Two helices against a greasy groove with charged edges

The target is an HTH HARE-type domain-containing protein from bacteria, and the binder is a 64-residue minibinder that lays two helices across it. The site poses a mixed chemical problem. Its floor is oily, lined with isoleucine, leucine and methionine, while its borders carry lysines, arginines, aspartates and glutamates. A good binder must bury grease against the floor without stranding charges there, and still satisfy the polar rim. Every structure and every outcome below was computed by a model that scores predicted interfaces; nothing was measured.

Target sequence: MNSTPKLTIGKAIDQIIDALSSLDKKEQMTVINTVCSHLEFDKIPARAQPDIMPPAQTTSPASSPDQGSAARARSIDIRSLRETKQPDSARQMACLVAYYLQELAPQEEQKQTITTSDLERYFKQANFKLPTKLEQLLIDSKNAGYFDVVSRGEYKLTRVGYNLVAHSMPKSAKGG

Starting binder sequence: NSREIREIERDMESIRKFRALILDYIEEAEDEGEIEMARRFRRQYRSLLRMHYELEDMKERLSQ

Predicted starting complex, target first:
Amino acid sequence: MNSTPKLTIGKAIDQIIDALSSLDKKEQMTVINTVCSHLEFDKIPARAQPDIMPPAQTTSPASSPDQGSAARARSIDIRSLRETKQPDSARQMACLVAYYLQELAPQEEQKQTITTSDLERYFKQANFKLPTKLEQLLIDSKNAGYFDVVSRGEYKLTRVGYNLVAHSMPKSAKGG
Amino acid sequence: NSREIREIERDMESIRKFRALILDYIEEAEDEGEIEMARRFRRQYRSLLRMHYELEDMKERLSQ
Repeated sequence: MNSTPKLTIGKAIDQIIDALSSLDKKEQMTVINTVCSHLEFDKIPARAQPDIMPPAQTTSPASSPDQGSAARARSIDIRSLRETKQPDSARQMACLVAYYLQELAPQEEQKQTITTSDLERYFKQANFKLPTKLEQLLIDSKNAGYFDVVSRGEYKLTRVGYNLVAHSMPKSAKGG
Repeated sequence: NSREIREIERDMESIRKFRALILDYIEEAEDEGEIEMARRFRRQYRSLLRMHYELEDMKERLSQ
């Protein structure tokens, strides 16, 4: 029985998490950011693209250069995002789907708007209970201030919807 | 091979835990207006997700 090195990606990650556990969040962020800079991870995407389209869009968060994205291997895992953010309603889950597609999805799947088809697809992928009336969910969420209609059937997160996902999920009863 | 599949599943769980931490860091960096730091953490999050799906594909192939 040949022994192979058993330091897997998972074991390395567990060791890193354990090493960070004695530090507070800001120290953890600093350590990881410093290590990534030291190992030049931030420089790896630095392709020389002096004629990059200007990223000064106020409504488009997609600032990545058009690099012919060779990393089209996988969809980003909405299920893991759901487990982390713990939406407690279909409205929160809809906001989570839109946030994911706007900010975290692979370049090929990135979208600035969502439709009922997106909700159906990603609720199922996240194993979240699918409401019977998805269009009504979006209409209600827009009326509550979480989405704007961009065109018929296409909804974009508002600042309120974005902040809900980014800053208020998972729900905290105390805020501190 | 079921032993190898379970090892992959453990790696995927560790990656999931780290993604949860990175998500917290993204939120904190955005709260503090640290745009470049938030962007760096988003890149790391995407790399970890890519890794997750590569492991999932490997698990699928071993299950055949």

In the starting model, binder helix 1 ran along target residues Ile13, Ile17, Met29 and Ile32, with binder Asp11 and Ser14 hydrogen-bonding near the target's Gly10. Binder helix 2 reached Asn33 and Asp42 through Arg40, and Leu104 through Tyr45. This design was the first incumbent, and each trial was compared with the best design so far.

Trial 1 combined Tyr25Leu and Glu27Phe on helix 1 with Gln44Phe and Met51Ile on helix 2. Predicted binding was greatly improved, and the set became the incumbent. Tyr25 had packed on the target's Lys25, Gln28, Met29 and Ile32 and hydrogen-bonded to Gln28; Leu25 kept the packing on all but the lysine. Glu27 had no steady contact, whereas Phe27 packed on Leu81, Thr84, Lys85, Tyr99 and Ala166. Phe44 met Ile32, Cys36 and Phe41, while Ile51 lost Met51's contact with Ile9. More buried grease probably helped, though the four mutations cannot be separated.

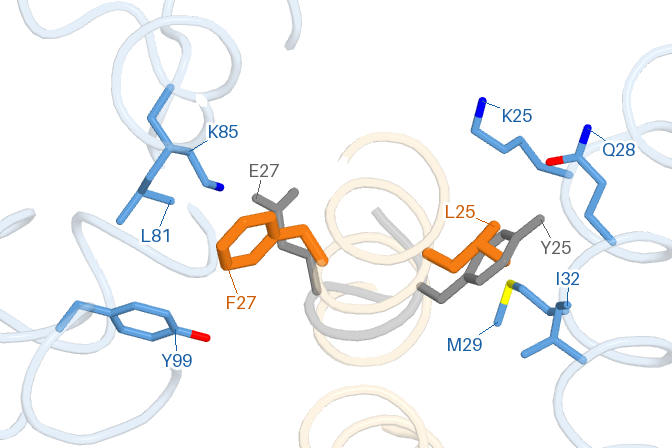
Tyr25Leu and Glu27Phe, with the old side chains gray, the new ones orange and target residues Lys25, Gln28, Met29, Ile32, Leu81, Lys85 and Tyr99 blue. In every panel, a dashed line is a polar contact in that particular model; some don't hold up in repeat predictions, and the text doesn't count them.

Trial 2 brought Ser14Tyr and Ala29Leu on helix 1, and Tyr45Ile and Glu56Tyr on helix 2. The combination was predicted to be strongly deleterious, and the incumbent stayed. Ser14 had fitted closely against the target's Gly10 and Ile13, with hydrogen bonds to the Gly10 backbone and to Asp14. Tyr45 had bonded to Asp77 and packed on Leu104. The model could not place the variant reliably, so its new contacts cannot be read. One plausible factor is the bulk of tyrosine where a small serine had sat.

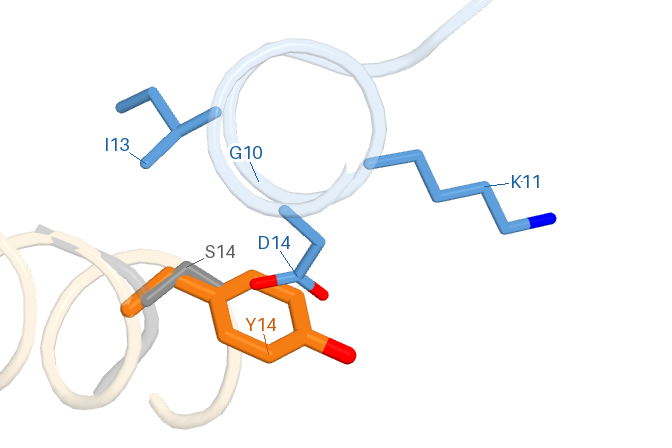
Ser14Tyr, laid onto the earlier design's pose, near target residues Gly10, Lys11, Ile13 and Asp14.

Trial 3 tested Ile22Thr, Asp24Gln and Phe27Trp on helix 1 with His52Ile on helix 2. By the score it was far inferior, so nothing was carried forward. Ile22 lost its packing on the target's Ile32, and Trp27 held none of the five contacts Phe27 had made. Positions 24 and 52 had touched the target only lightly before. The lost hydrophobic contact at 22 and 27 is a likely contributor, but the mutations came as a group.

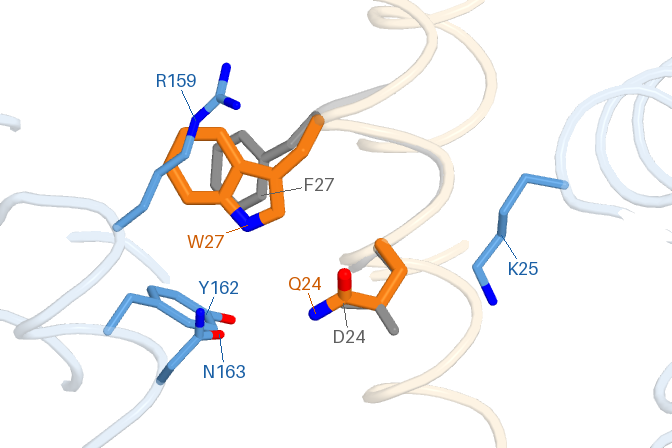
Phe27Trp and Asp24Gln, with the old binder laid onto the new pose, near target residues Lys25, Arg159, Tyr162 and Asn163.

Trial 4 was a single mutation, Phe41Leu, in helix 2. Predicted binding was reduced, and the incumbent held. Phe41 had packed on the target's Met29, Ile32 and Asn33; Leu41 kept only Met29. Binder residues Phe18 and Leu25 also lost their contacts with Ile32. The smaller, non-aromatic side chain seems to have covered too little of this patch.

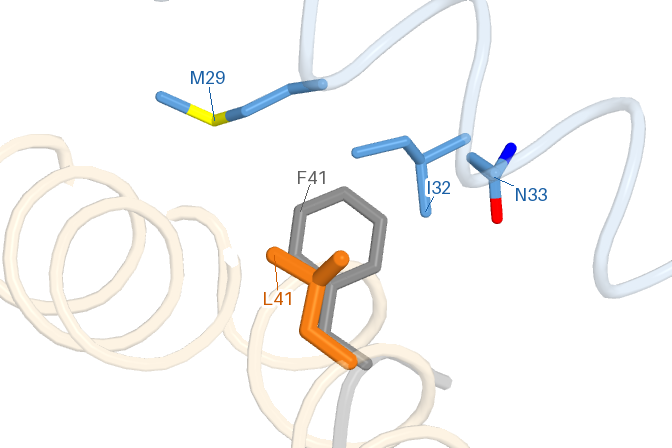
Phe41Leu beside target residues Met29, Ile32 and Asn33.

Trial 5 joined Asp11Glu and Leu23Ala on helix 1 to Arg42Phe and Tyr53Arg on helix 2. The outcome was a large predicted loss, and the incumbent remained. Glu11 still hydrogen-bonded to the Gly10 backbone, and gained a bond to Thr8. Ala23, however, no longer reached Leu81 and Leu104, and Phe42 gave up Arg42's salt bridge with Glu103. Tyr53 had packed on Arg74 and Pro106; Arg53 instead sat near the target's Arg91, where like charges would be expected to repel. The binder also shifted, so no one mutation can be blamed.

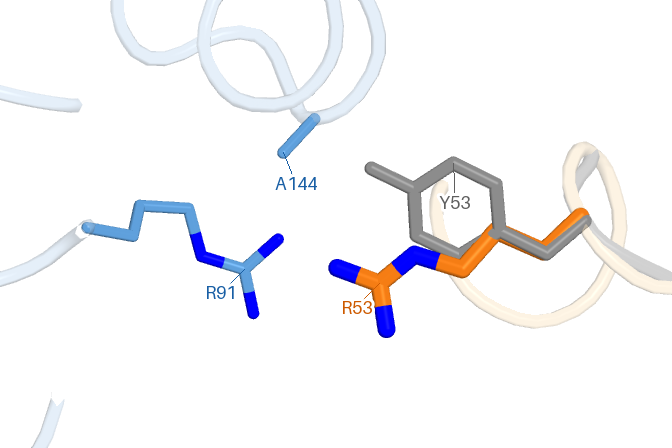
Tyr53Arg, with the old binder laid onto the new pose, near target residues Arg91 and Ala144.

Trial 6 paired Glu32Lys on helix 1 with Arg43His, Tyr53Phe and Glu56Gln on helix 2. This set scored below the incumbent and was dropped. His43 lost the contacts Arg43 had made with Asp42, including a hydrogen bond to its backbone. Phe53 moved from Arg74 and Pro106 to Ile76 and Leu104, and Gln56 lost Glu56's packing on Ala73. As the pose shifted, binder Arg19 also lost its salt bridge with Asp77. Weaker polar anchoring may explain the result, without singling out a mutation.

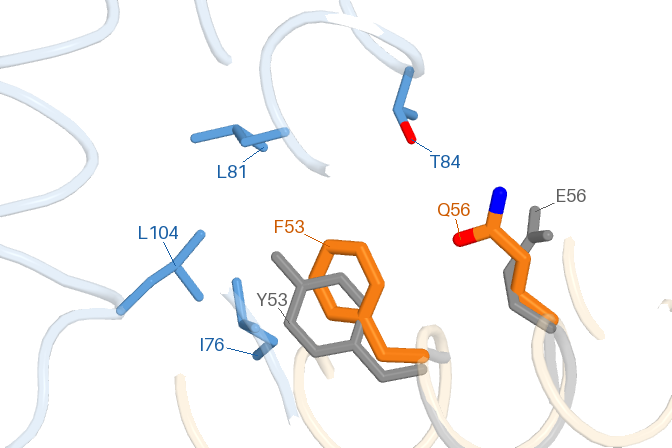
Tyr53Phe and Glu56Gln, with the old binder laid onto the new pose, near target residues Ile76, Leu81, Thr84 and Leu104.

Trial 7 introduced Phe18Gly on helix 1, and Tyr45His and Tyr53Trp on helix 2. The group was predicted to be deleterious, leaving the incumbent in place. Phe18 had filled a pocket formed by the target's Ile13, Ile16, Ile17 and Ile32, which Gly18 only grazed. His45 lost the Asp77 hydrogen bond and the Leu104 packing, while Trp53 found Ile76, Leu81 and Thr84 in a shifted pose. Glycine has no side chain to bury, a probable cost here.

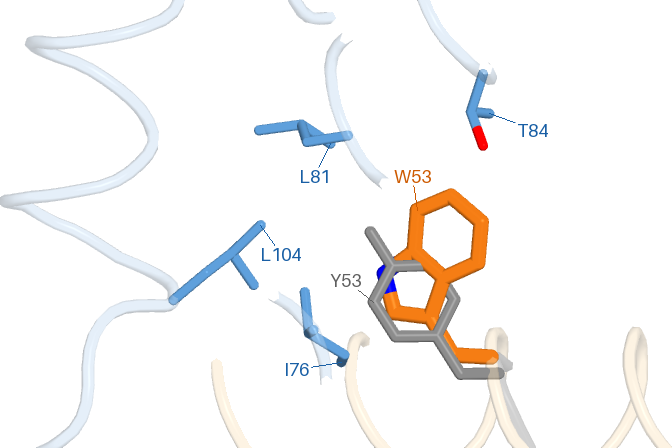
Tyr53Trp, with the old binder laid onto the new pose, near target residues Ile76, Leu81, Thr84 and Leu104.

Trial 8 altered Leu23Ala and Glu30Ala on helix 1, then Phe41Trp and Tyr45Leu on helix 2. Predicted binding dropped sharply, and the incumbent was kept. Before the change, Leu23 packed on the target's Leu81 and Leu104, Glu30 hydrogen-bonded to Tyr99 and Tyr162, Phe41 covered Met29, Ile32 and Asn33, and Tyr45 bonded to Asp77. No dependable placement emerged for the variant, so which loss mattered most is unknown.

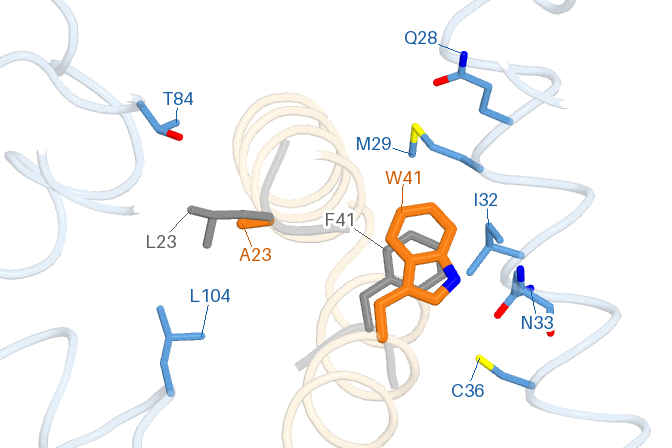
Phe41Trp and Leu23Ala, laid onto the earlier design's pose, near target residues Gln28, Met29, Ile32, Asn33, Cys36, Thr84 and Leu104.

Trial 9 made one mutation, Ile15Leu, in helix 1. It was superior by the score and became the incumbent. Both side chains packed on the target's Ile13, and both are similarly greasy. The only other recorded change was distant, with binder Tyr53 now also packing on Glu109. The contacts do not really explain the gain.

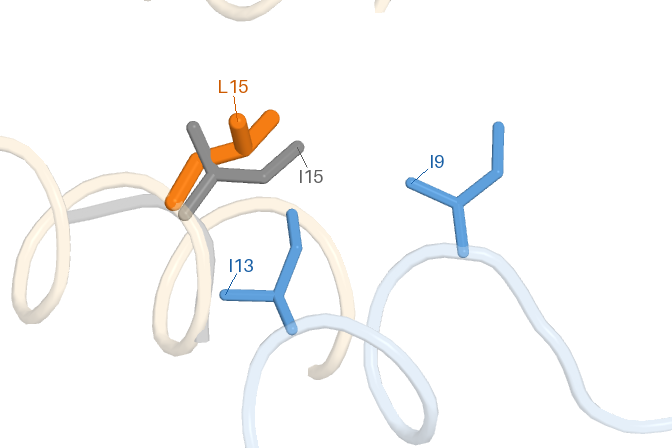
Ile15Leu beside target residues Ile9 and Ile13.

Trial 10 tried Leu25Thr and Asp31Asn on helix 1 with Phe41Met and Leu49Ala on helix 2. Predicted binding was reduced, so the incumbent was retained. Thr25 kept Met29 and Ile32 but lost the target's Lys25 and Gln28. Asn31 lost Asp31's hydrogen bond to His167, and Ala49 merely brushed Pro106. Met41 matched the contacts of Phe41. The likeliest reading is a general thinning of hydrophobic cover.

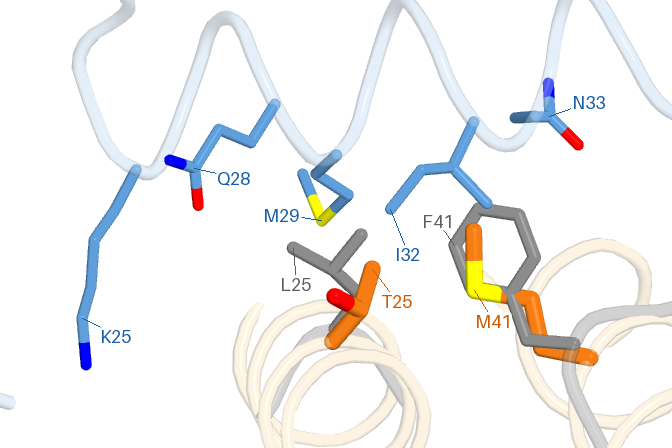
Leu25Thr and Phe41Met near target residues Lys25, Gln28, Met29, Ile32 and Asn33.

Trial 11 grouped Asp11Glu, Phe27Leu and Asp31Ser on helix 1 with Glu56Asp on helix 2. It came out far inferior, and the incumbent stood. Glu11 lost its hydrogen bond to the Gly10 backbone, Leu27 lost all of Phe27's packing, and Ser31 lost the bond to His167. Asp56 no longer reached Ala73 or Arg74. With the pose shifted too, the damage was spread widely; losing the aromatic ring at 27 may be part of it.

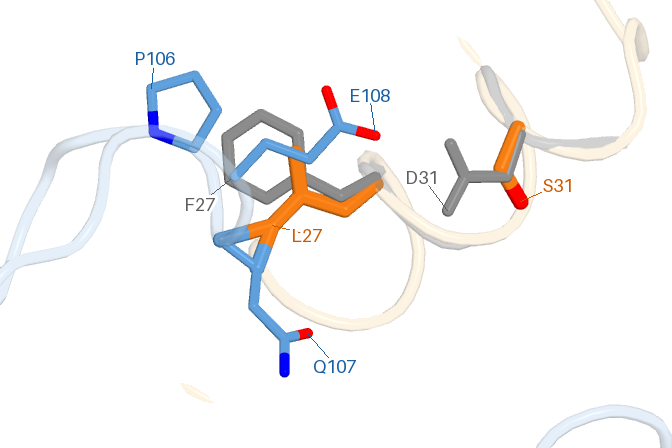
Phe27Leu and Asp31Ser, with the old binder laid onto the new pose, near target residues Pro106, Gln107 and Glu108.

Trial 12 put together Lys17Ala and Arg19Tyr on helix 1 and Met37Phe near the start of helix 2. The prediction was strongly deleterious, and the incumbent did not change. Position 17 barely met the target either way. Tyr19 lost Arg19's salt bridge with Asp77, as an uncharged side chain must. Phe37 kept Asn33 but lost Met29. The charge lost at 19 is a reasonable suspect, though not an isolated one.

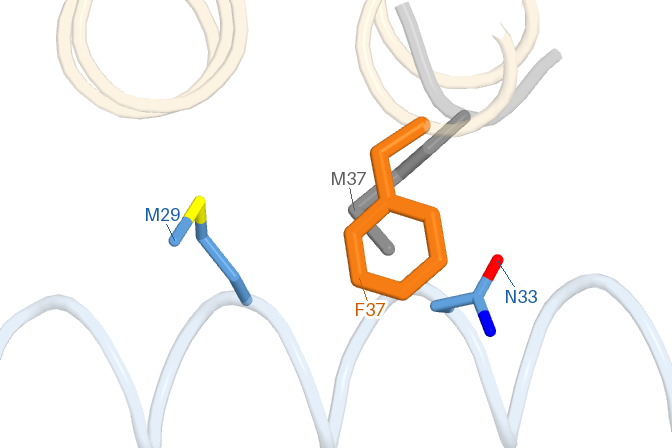
Met37Phe beside target residues Met29 and Asn33.

Trial 13 was Tyr53His alone, in helix 2. Predicted binding was essentially unchanged, and the incumbent was kept. Tyr53 had hydrogen-bonded to the target's Glu109 and to the Arg74 backbone; His53 lost both bonds but still packed on Arg74 and Pro106. The retained packing may have been enough to offset the loss.

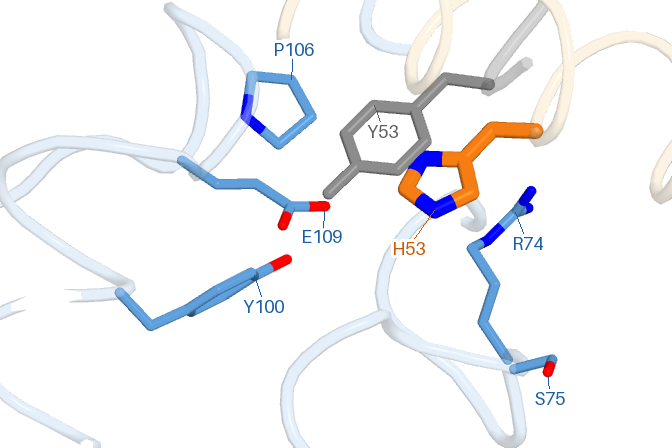
Tyr53His near target residues Arg74, Ser75, Tyr100, Pro106 and Glu109.

Trial 14 was another single mutation, Leu23Arg, in helix 1. It was predicted to be highly deleterious, and the incumbent stayed. Leu23 had packed on the target's Leu81 and Leu104. Arg23 turned to Tyr162, Asn163 and His167, hydrogen-bonding to the last two, while the binder shifted and Phe27 lost Leu81 and Lys85. New polar contacts apparently did not repay taking a greasy side chain out of an oily spot.

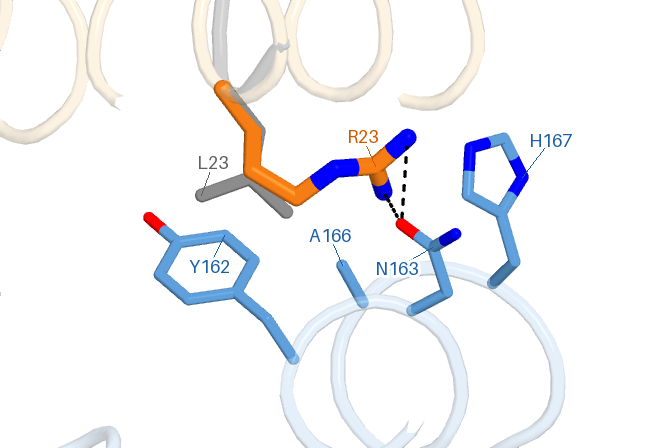
Leu23Arg, with the old binder laid onto the new pose, near target residues Tyr162, Asn163, Ala166 and His167.

Trial 15 placed Ile22Thr, Leu25Tyr and Phe27Glu on helix 1 and Arg43Asn on helix 2. Predicted binding was much reduced, with the incumbent unchanged. Tyr25 regained the hydrogen bond to Gln28 and kept all of Leu25's packing. Thr22 lost Ile32, however, and Glu27 lost the whole Phe27 contact set. A charged side chain is poorly suited to replace that aromatic packing, which probably outweighed the gain at 25.

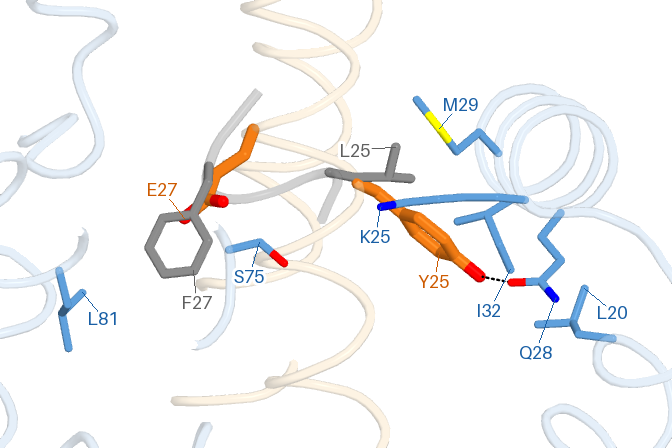
Leu25Tyr and Phe27Glu near target residues Leu20, Lys25, Gln28, Met29, Ile32, Ser75 and Leu81.

Trial 16 returned to helix 1 with Leu23Tyr alone. By the score it was far inferior, and the incumbent survived. Tyr23 left the target's Leu81 and Leu104 to pack on Tyr162. The pose moved, costing Arg19's salt bridge with Asp77 and Phe27's contact with Leu81. The bulkier, more polar tyrosine seems a poor substitute for leucine here.

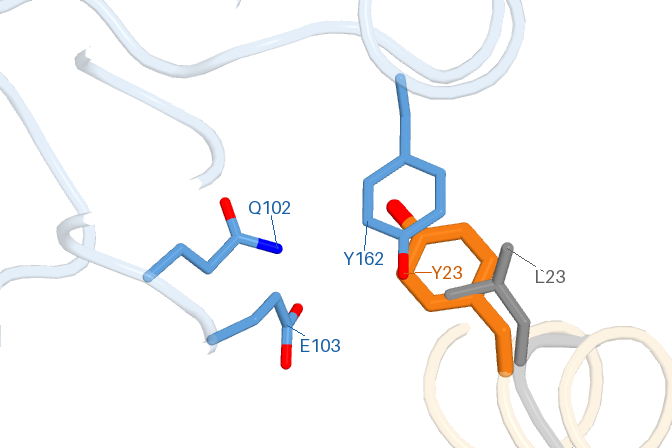
Leu23Tyr, with the old binder laid onto the new pose, near target residues Gln102, Glu103 and Tyr162.

Trial 17 combined Glu7Arg on helix 1 with Met37Ile and Asp57Glu on helix 2. The set was predicted to be beneficial and became the incumbent. Arg7 touched Thr8 as lightly as Glu7 had, and Ile37 kept Met37's packing on Met29 and Asn33. Glu57 lost Asp57's salt bridge with Arg74. Elsewhere, Glu32 gained a salt bridge with the target's Lys26, and Arg40 and Arg43 gained backbone hydrogen bonds at Asn33 and Phe41. Those polar gains may account for the improvement, but no single mutation can claim it.

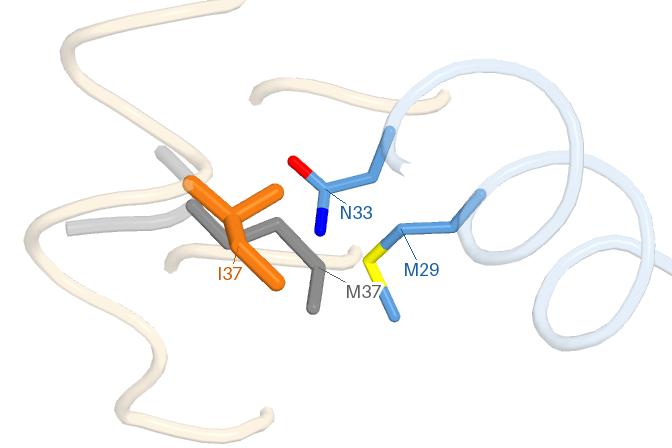
Met37Ile beside target residues Met29 and Asn33.

The trial 17 design was the overall best, and its predicted binding was far better than that of the start. It carries Glu7Arg, Ile15Leu, Tyr25Leu, Glu27Phe, Met37Ile, Gln44Phe, Met51Ile and Asp57Glu.

Final binder sequence: NSREIRRIERDMESLRKFRALILDLIFEAEDEGEIEIARRFRRFYRSLLRIHYELEEMKERLSQ

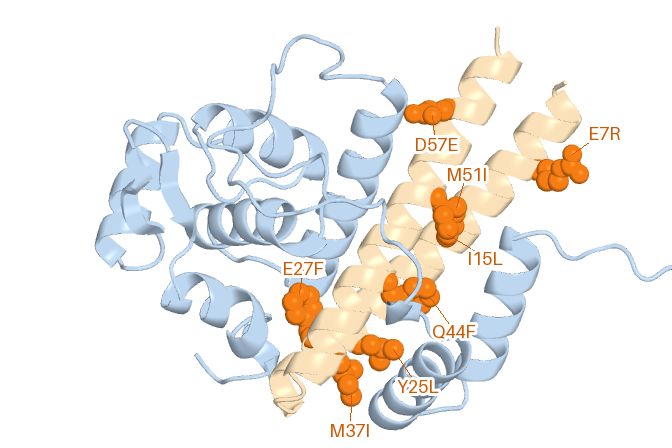
The whole final complex, with the target pale blue, the binder pale orange and the side chains that differ from the start shown as orange spheres.

What the predictions favor is a greasy core with a charged rim. The clearest demand is leucine at binder position 23, against the target's Leu81 and Leu104: arginine and tyrosine each failed badly alone, and alanine appeared only in losing groups. Position 41 wants phenylalanine over Met29, Ile32 and Asn33; leucine alone was worse, and methionine and tryptophan came in losing groups. Leucine beat isoleucine at 15, for reasons the contacts leave open.

Other lessons are less certain because mutations came together. Phenylalanine at 27 looks valuable, since tryptophan, leucine and glutamate all lost its contacts in groups that fared far worse. Leucine at 25, isoleucine at 22 and a large hydrophobic residue at 18 also look sound. Position 53 is more forgiving, as histidine matched tyrosine there.

Around the rim, the final model favors Asp11 and Ser14 near Gly10, Arg19 facing Asp77, Asp31 facing His167, Glu32 facing Lys26, Arg40 facing Asp42, and Glu56 and Glu60 facing Arg72. The things to avoid are polar or charged side chains over the oily floor, trimming large contacts down to alanine or glycine, and giving up well-matched charges at the edge.